The target is the bromo domain of the Drosophila melanogaster bromodomain-containing protein homolog.

Target sequence: LQLNPLEAALNKLLDALEARDSMQIFREPVDTSEVPDYTDIVKQPMDLGTMRAKLKECQYNSLEQLEADFDLMIQNCLAYNNKDTVFYRAGIRMRDQAAPLFVQV

Starting nanobody, numbered sequentially along the chain: QLQLVESGGGLVQAGGSLRLSCTASGSAALMGWFRQGPGKEREFVASINVSSGSIYYADSVKGRFTISRDNAKNTLYLQMNSLKSEDTAVYYCAALRYGYPNPDADHWGKGTRVTVSS

Folding the sequences together gives this model.
């Protein structure tokens, strides 16, 4: 298993992001067979598991690309779920708790 | 409508075990257990992703609690071992759906009280 320095750093970042997913609702894709209208609202689904797979396939060339997928995941959550739901509130908490991880110098 | 009925709560001494049950009339994207201790906010305990079967635990219960589901009985279980006083709480069964524009996305049982005495 050969990881370049960027891939090693992004793996550590994903580990930290997973730790902030305290309800563990962002770990895998939404099952569209159980949520048939999901892609009517969410055009590009994203989750932490898919991000990890993309990293293993060398699809991230920068921190900013991984951050963009994280932001997409959060925006999908906030767009699909009503704001009075557990999933919406979890999205807000995840965004807020993860924000310091992306502050770089 | 999805209905959730918990049972199995009670008084138990520290170090003991208890098994909670939750009978559901349907399914959701994620089914699990939450708890609310005295003066605390409701917190996540354990869940099963219904589609994939993946199981998740809060760090505070990992290794001590086991969640399982009996599909034949439509029943979700939480086996709680090595109980500590900090596990004292009302335990809620939950069925959570992705909800647009569904006002009934979150379903909760009425809760079952677990008291761990030292």
């Amino acid at each position: 298993l050969q990881l370049n320095p960027l891939e090693a750093a992004l793996n550590k970042l994903l580990d930290a992001l997973e730790a902030r997913d305290s309800m563990q609702i962002f770990r895998e894709p939404v099952d569209t067979s159980e949520v048939p209208d999901y892609t009517d609202i969410v055009k590009q689904p994203m989750d932490l598991g898919t991000m990890r797979a993309k990293l293993k396939e060398c699809q991230y060339n920068s921190l900013e690309q991984l951050e963009a997928d994280f932001d997409l995941m959060i925006q999908n959550c906030l767009a699909y779920n009503n704001k009075d739901t557990v999933f919406y509130r979890a999205g807000i908490r995840m965004r807020d708790q993860a924000a310091p991880l992306f502050v770089q110098v | 409508q999805l209905q959730l009925v918990e049972s199995g709560g009670g008084l138990v001494q520290a170090g003991g075990s208890l098994r909670l049950s939750c009978t559901a009339s349907g399914s959701a994207a994620l089914m699990g257990w939450f708890r609310q201790g005295p003066g605390k906010e409701r917190e996540f305990v354990a869940s099963i992703n219904v589609s994939s079967g993946s199981i998740y635990y809060a760090d505070s219960v990992k290794g001590r609690f086991t969640i399982s589901r009996d599909n034949a009985k439509n029943t979700l279980y939480l086996q709680m071992n090595s109980l500590k006083s900090e596990d004292t709480a009302v335990y809620y069964c939950a069925a959570l759906r992705y909800g647009y524009p569904n006002p009934d996305a979150d379903h909760w049982g009425k809760g079952t009280r677990v008291t761990v005495s030292s």

The structures and binding effects described here, however plausible, are computed and have not been measured.

## Round 1: A29Y

Does A29Y push the nanobody's affinity up or down?

Result: Predicted affinity goes sharply up. With Ala29, the binder has no reliable placement on the target. Tyr29 hydrogen-bonds to the backbone of target Asp31 and rests against Asp31, Glu34 and Val35. A ring with a polar tip probably anchors this loop in a way a methyl group cannot. This variant becomes the parent sequence.

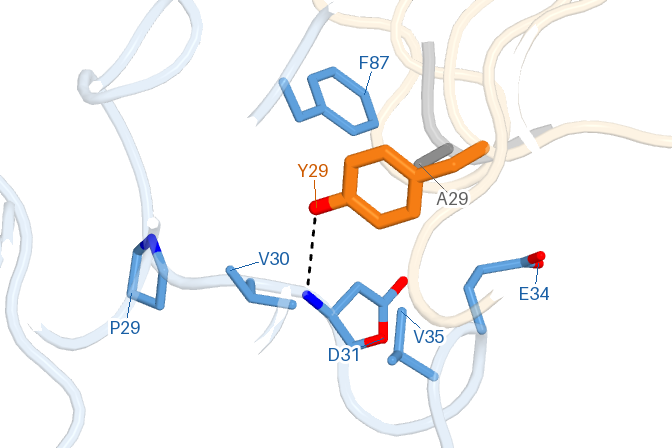
A29Y beside target Asp31, Glu34 and Val35, with the old side chain gray, the new one orange and target residues blue. Here and below, any dashes link polar atoms that lie close in one sampled model; the text follows the consensus of the predictions, so the two can differ.

## Round 2: N49W

Is N49W a gain-of-affinity change?

Result: No, it greatly reduces predicted affinity. Binder Asn49 only grazes target Glu28, whereas tryptophan lies against target Ile25. The new hydrophobic contact does not pay off, perhaps because a bulky ring fits poorly beside the polar side chains of this loop. Asn49 stays.

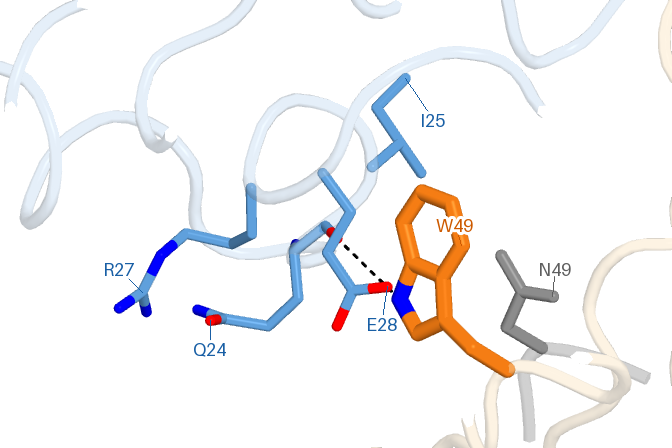
N49W near target Gln24, Ile25, Arg27 and Glu28.

## Round 3: N102L

Is the N102L version a better binder than the parent sequence?

Result: No, it is predicted to be far poorer. Binder Asn102 sits against target Asp84 and hydrogen-bonds to its backbone. Leucine's side chain cannot form that bond and merely skims Asp84, Val86 and Arg89. Other contacts rearrange: binder Asp104 gains a salt bridge to target Arg89, while binder Leu30 leaves target Phe87. Asn102, which may help seat its loop, is kept.

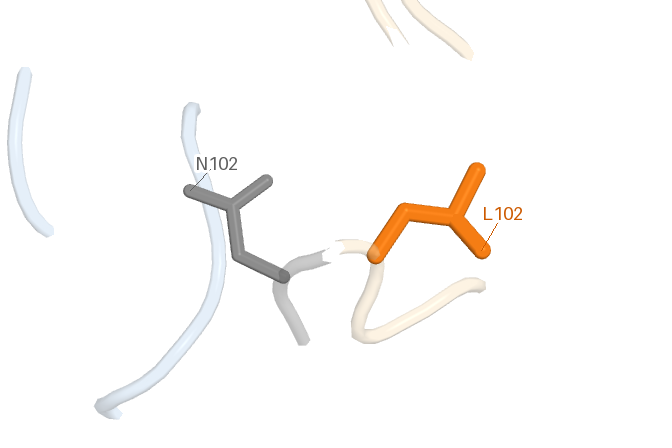
N102L, with the old binder laid onto the new pose and no target residue close enough to draw.

## Round 4: L30F

A quick check on L30F: gain, loss or wash?

Result: A wash, by prediction. Binder Leu30 meets target Phe87, and phenylalanine keeps that contact while also reaching target Ile25. The extra hydrophobic contact alone seems to buy little, so the parent sequence is unchanged.

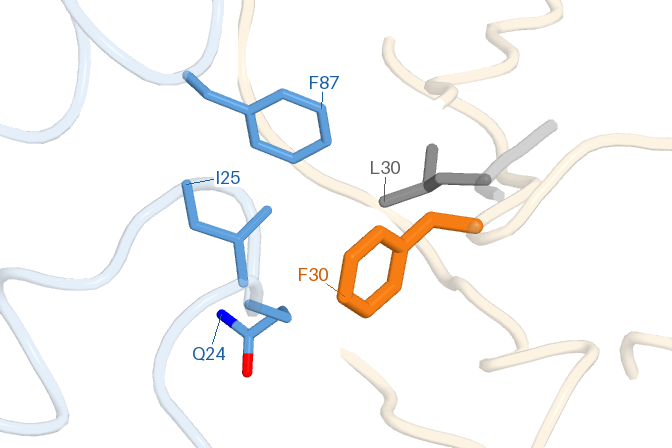
L30F with target Gln24, Ile25 and Phe87.

## Round 5: Y56H

Should we worry about what Y56H does to binding?

Result: Yes, binding is predicted to worsen severely. Binder Tyr56 lies along target Gln24 and Arg27 and hydrogen-bonds to Glu28. With histidine, the complex cannot be modelled with confidence. The smaller ring probably cannot supply both the packing and the reach to Glu28. Tyr56 remains.

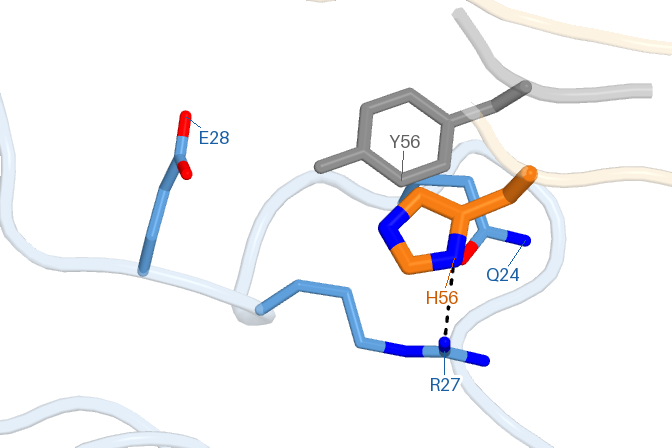
Y56H beside target Gln24, Arg27 and Glu28.

## Round 6: Y98N

Which way does Y98N move affinity?

Result: Far down, in the prediction. Binder Tyr98 nestles among target Val30, Val35, Tyr80, Asn81 and Phe87, a largely hydrophobic pocket. Asparagine is likely too short and polar to fill it. The variant has no dependable binding geometry and is dropped.

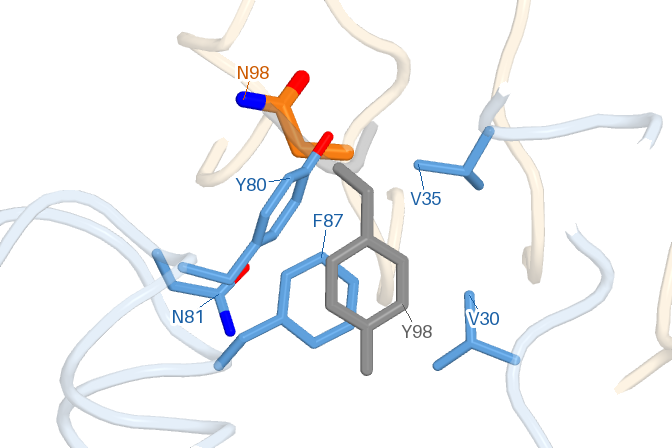
Y98N among target Val30, Val35, Tyr80, Asn81 and Phe87.

## Round 7: S51W/D106W

Does the pair S51W/D106W bring a gain in affinity?

Result: No, computed affinity falls steeply. Binder Ser51 hydrogen-bonds to target Asp31 and touches Glu34. Binder Asp106 contacts target Thr85 and Val86, hydrogen-bonding to the Val86 backbone at the start of a helix, a natural place for a carboxylate. With both tryptophans, the binder's placement becomes uncertain. Crowding is plausible at either site, but neither change can be blamed alone, and neither is kept.

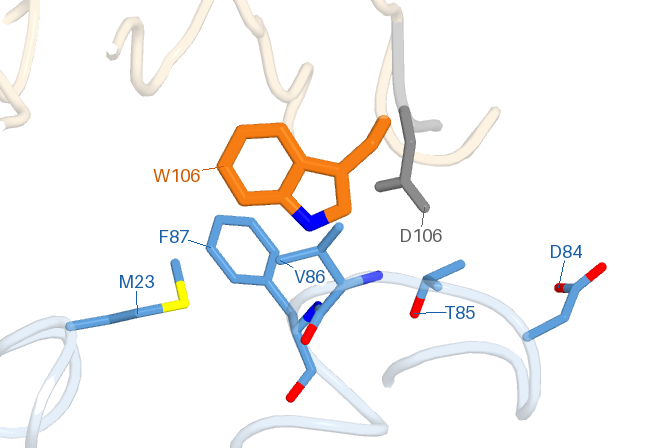
D106W, with the variant laid onto the earlier pose near target Thr85, Val86 and Phe87.

## Round 8: Y100E

Does the Y100E variant bind better than the parent sequence?

Result: No, it is modelled as a poorer binder. Binder Tyr100 only brushes target Asn82 and Thr85. Glu100 makes a backbone-to-backbone hydrogen bond with target Val86, but the binder shifts. Its Phe44, Tyr56 and Tyr57 lose contacts with target Met23 or Gln24, and new packing on Met23 and Ile25 apparently does not compensate. The change is set aside.

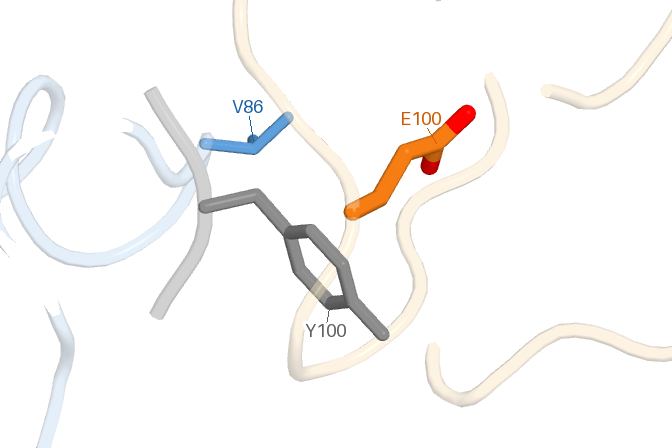
Y100E beside target Val86, with the old binder laid onto the new pose.

## Round 9: S47E

Is S47E a gain, a loss or a wash?

Result: A large predicted loss. Binder Ser47 has no consistent contact with the target, yet glutamate leaves the binder without a convincing placement. The contacts do not explain this, though a longer, charged side chain might disturb neighbouring binder residues. Ser47 is retained.

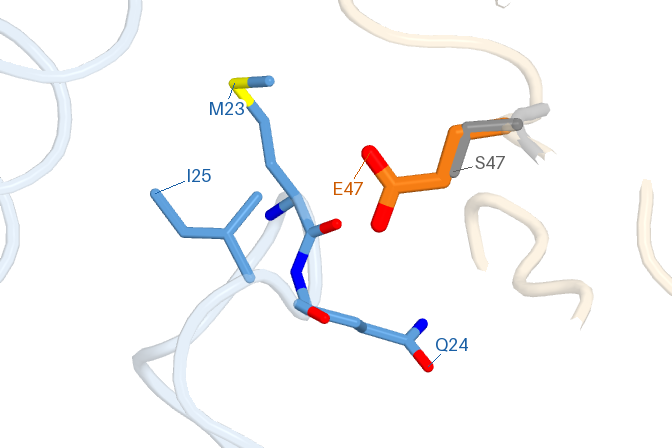
S47E, with the variant laid onto the earlier pose near target Met23, Gln24 and Ile25.

## Round 10: L30Y

Should we worry about what L30Y does to binding?

Result: No, it is expected to enhance binding. Binder Tyr30 spans target Ile25 and Phe87, where leucine meets only Phe87. Phenylalanine reaches the same residues without benefit in round 4, so the hydroxyl seems to matter, although no hydrogen bond to the target appears to explain it. L30Y joins A29Y in the parent sequence.

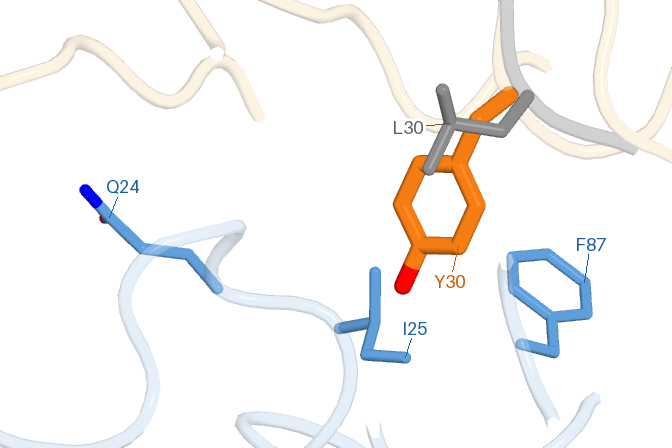
L30Y with target Gln24, Ile25 and Phe87.

## Round 11: Y29V

Does Y29V raise or lower affinity?

Result: It lowers predicted affinity greatly. Binder Tyr29 covers target Val30, Asp31, Glu34 and Val35 and bonds to the Asp31 backbone. Valine scarcely reaches Val35 and appears too short to hold this loop. Binder Tyr98 also loses contact with target Asn81. Tyr29 stays.

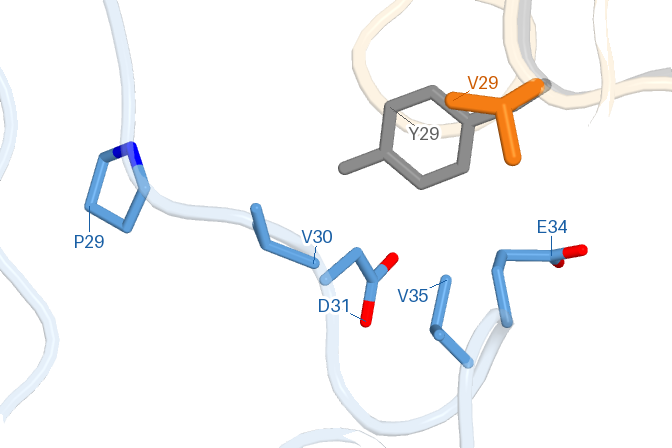
Y29V near target Val30, Asp31, Glu34 and Val35.

## Round 12: Y100G/P101A

Is Y100G/P101A a gain-of-affinity pair?

Result: Yes, predicted affinity improves. In the current parent sequence, Tyr100 leans on target Ile41 and Tyr80, whereas glycine only skirts Tyr80, Asn81 and Asn82. Neither proline nor alanine at binder position 101 makes a lasting target contact. Binder Tyr98 loses its packing on target Asn81, but neighbouring Gly99 gains a backbone hydrogen bond to that residue. A more flexible loop may allow this bond, though the two changes cannot be credited separately. Both enter the parent sequence.

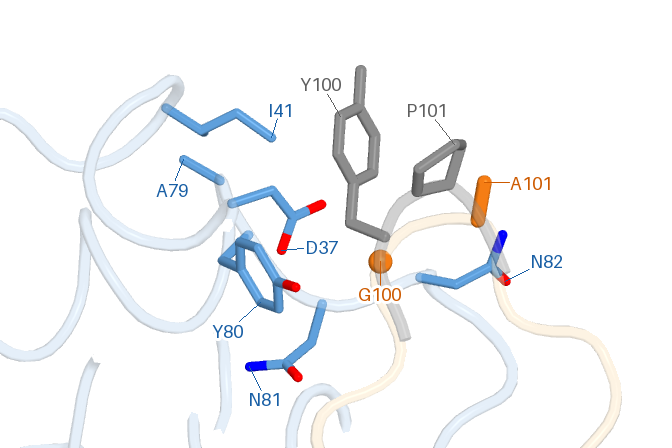
Y100G/P101A near target Ile41, Tyr80, Asn81 and Asn82.

## Round 13: Y29F

Is the Y29F version a better binder than the parent sequence?

Result: No, it is predicted to be much poorer. Binder Phe29 retains contact with target Glu34 but loses the Asp31 backbone hydrogen bond and the packing on Asp31 and Val35. Binder Phe44 also parts from target Ser22. Since only a hydroxyl is removed, its hydrogen bond probably holds the ring in place. The change is rejected.

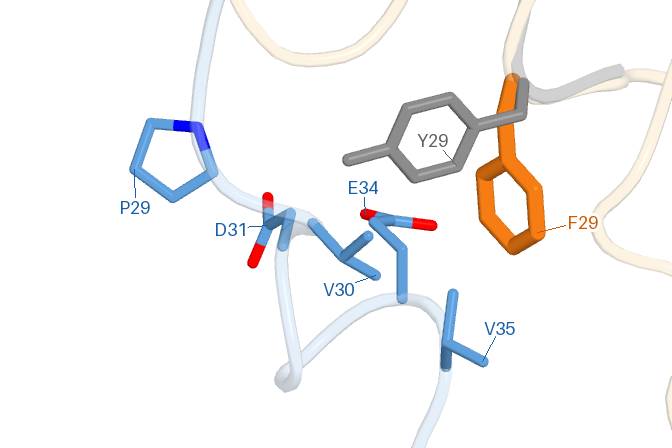
Y29F beside target Asp31, Glu34 and Val35.

## Round 14: Y98L

And Y98L: gain, loss or wash?

Result: A predicted loss. Binder Leu98 still meets target Val30, Val35 and Phe87 but misses Tyr80, and binder Phe44 loses contact with target Ser22. Unlike asparagine in round 6, leucine preserves a defined complex. This suggests that hydrophobic bulk partly satisfies the pocket, while the longer aromatic side chain fills it better. Tyr98 is kept.

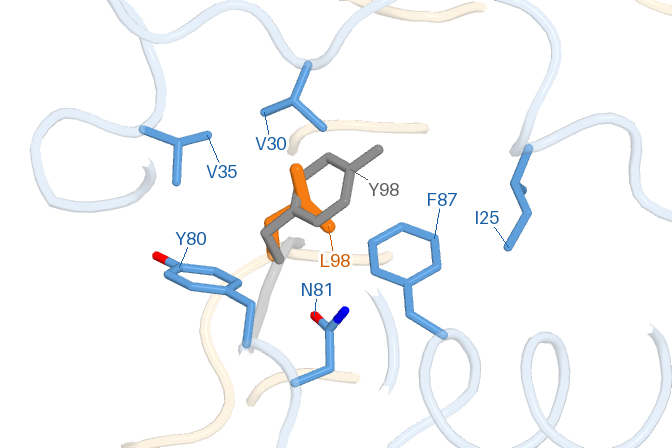
Y98L among target Val30, Val35, Tyr80 and Phe87.

## Round 15: N49D

Is N49D any cause for concern?

Result: Yes, binding is predicted to weaken greatly. In this parent sequence, Asn49 hydrogen-bonds to target Glu28. With aspartate, no trustworthy bound arrangement emerges. The size is nearly identical, so the likely cause is replacing a hydrogen-bond donor with a negative charge that repels Glu28. Asn49 remains.

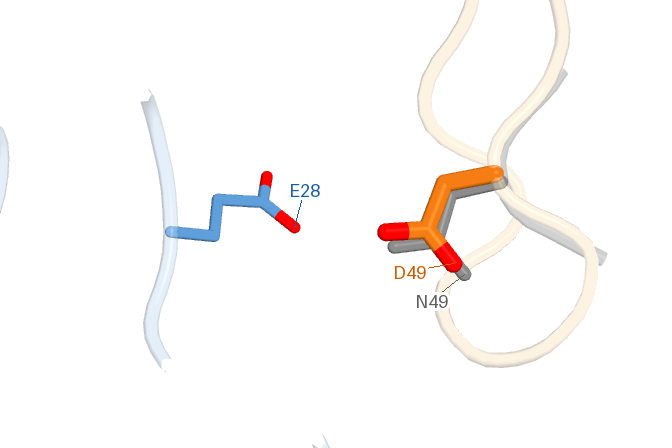
N49D beside target Glu28.

## Round 16: Y30M/R97L

Does Y30M/R97L push affinity up or down?

Result: Computed affinity goes far down. Binder Met30 touches target Ile25 and Phe87 as tyrosine does, and binder position 97 has only glancing contact with Phe87 either way. The nearby binder loop rearranges: Gly99 loses its bond to target Asn81, Tyr98 regains contact there, and Gly100 and Ala101 form backbone hydrogen bonds with target Asn82. These contacts do not readily explain so large a drop, nor show which change causes it. Neither is carried forward.

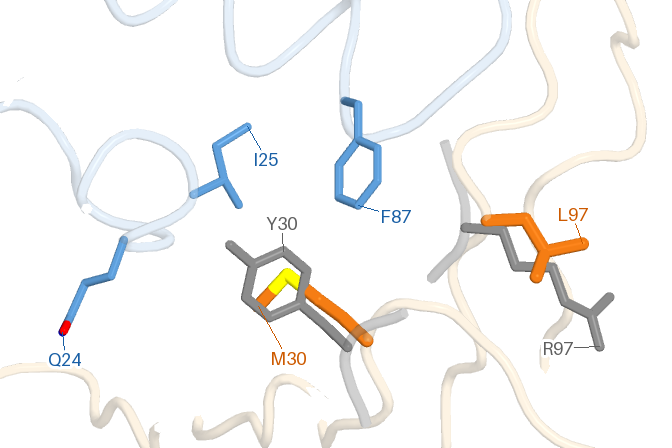
Y30M/R97L with target Gln24, Ile25 and Phe87.

## What the predictions favor

The best design of the series comes from round 12 and carries A29Y/L30Y/Y100G/P101A. Its interface is modelled with confidence, and it is predicted to bind far better than the starting nanobody.

Its sequence: QLQLVESGGGLVQAGGSLRLSCTASGSAYYMGWFRQGPGKEREFVASINVSSGSIYYADSVKGRFTISRDNAKNTLYLQMNSLKSEDTAVYYCAALRYGGANPDADHWGKGTRVTVSS

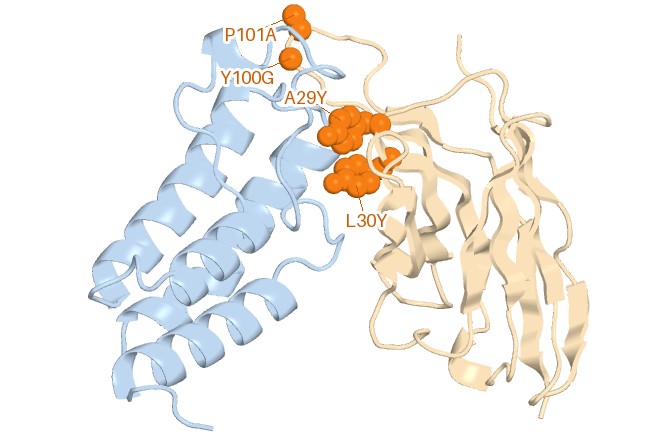
The whole final complex, with the target pale blue, the binder pale orange and the side chains that differ from the start as orange spheres.

The predictions favor an interface built on binder tyrosines. Tyr29 appears to need both ring and hydroxyl to hold the target's Asp31 loop. Tyr98 fills the pocket lined by target Val30, Val35, Tyr80 and Phe87, while Tyr56 covers target Gln24 and Arg27 and bonds to Glu28. Against target Ile25 and Phe87, Tyr30 fares better than leucine or phenylalanine.

Around these rings, the best model uses small polar side chains. Binder Asn49, Ser52 and Ser54 hydrogen-bond to target Glu28, binder Ser51 to target Asp31, and binder Asp106 to the backbone of target Val86. In the binder loop following Tyr98, the predictions prefer Gly100 and Ala101 as a pair, and asparagine over leucine at 102.

They argue against shrinking the binder's tyrosines at 29, 56 or 98, placing acidic residues at 47, 49 or 100, and putting tryptophan at 49. The pairs S51W/D106W and Y30M/R97L are also best avoided.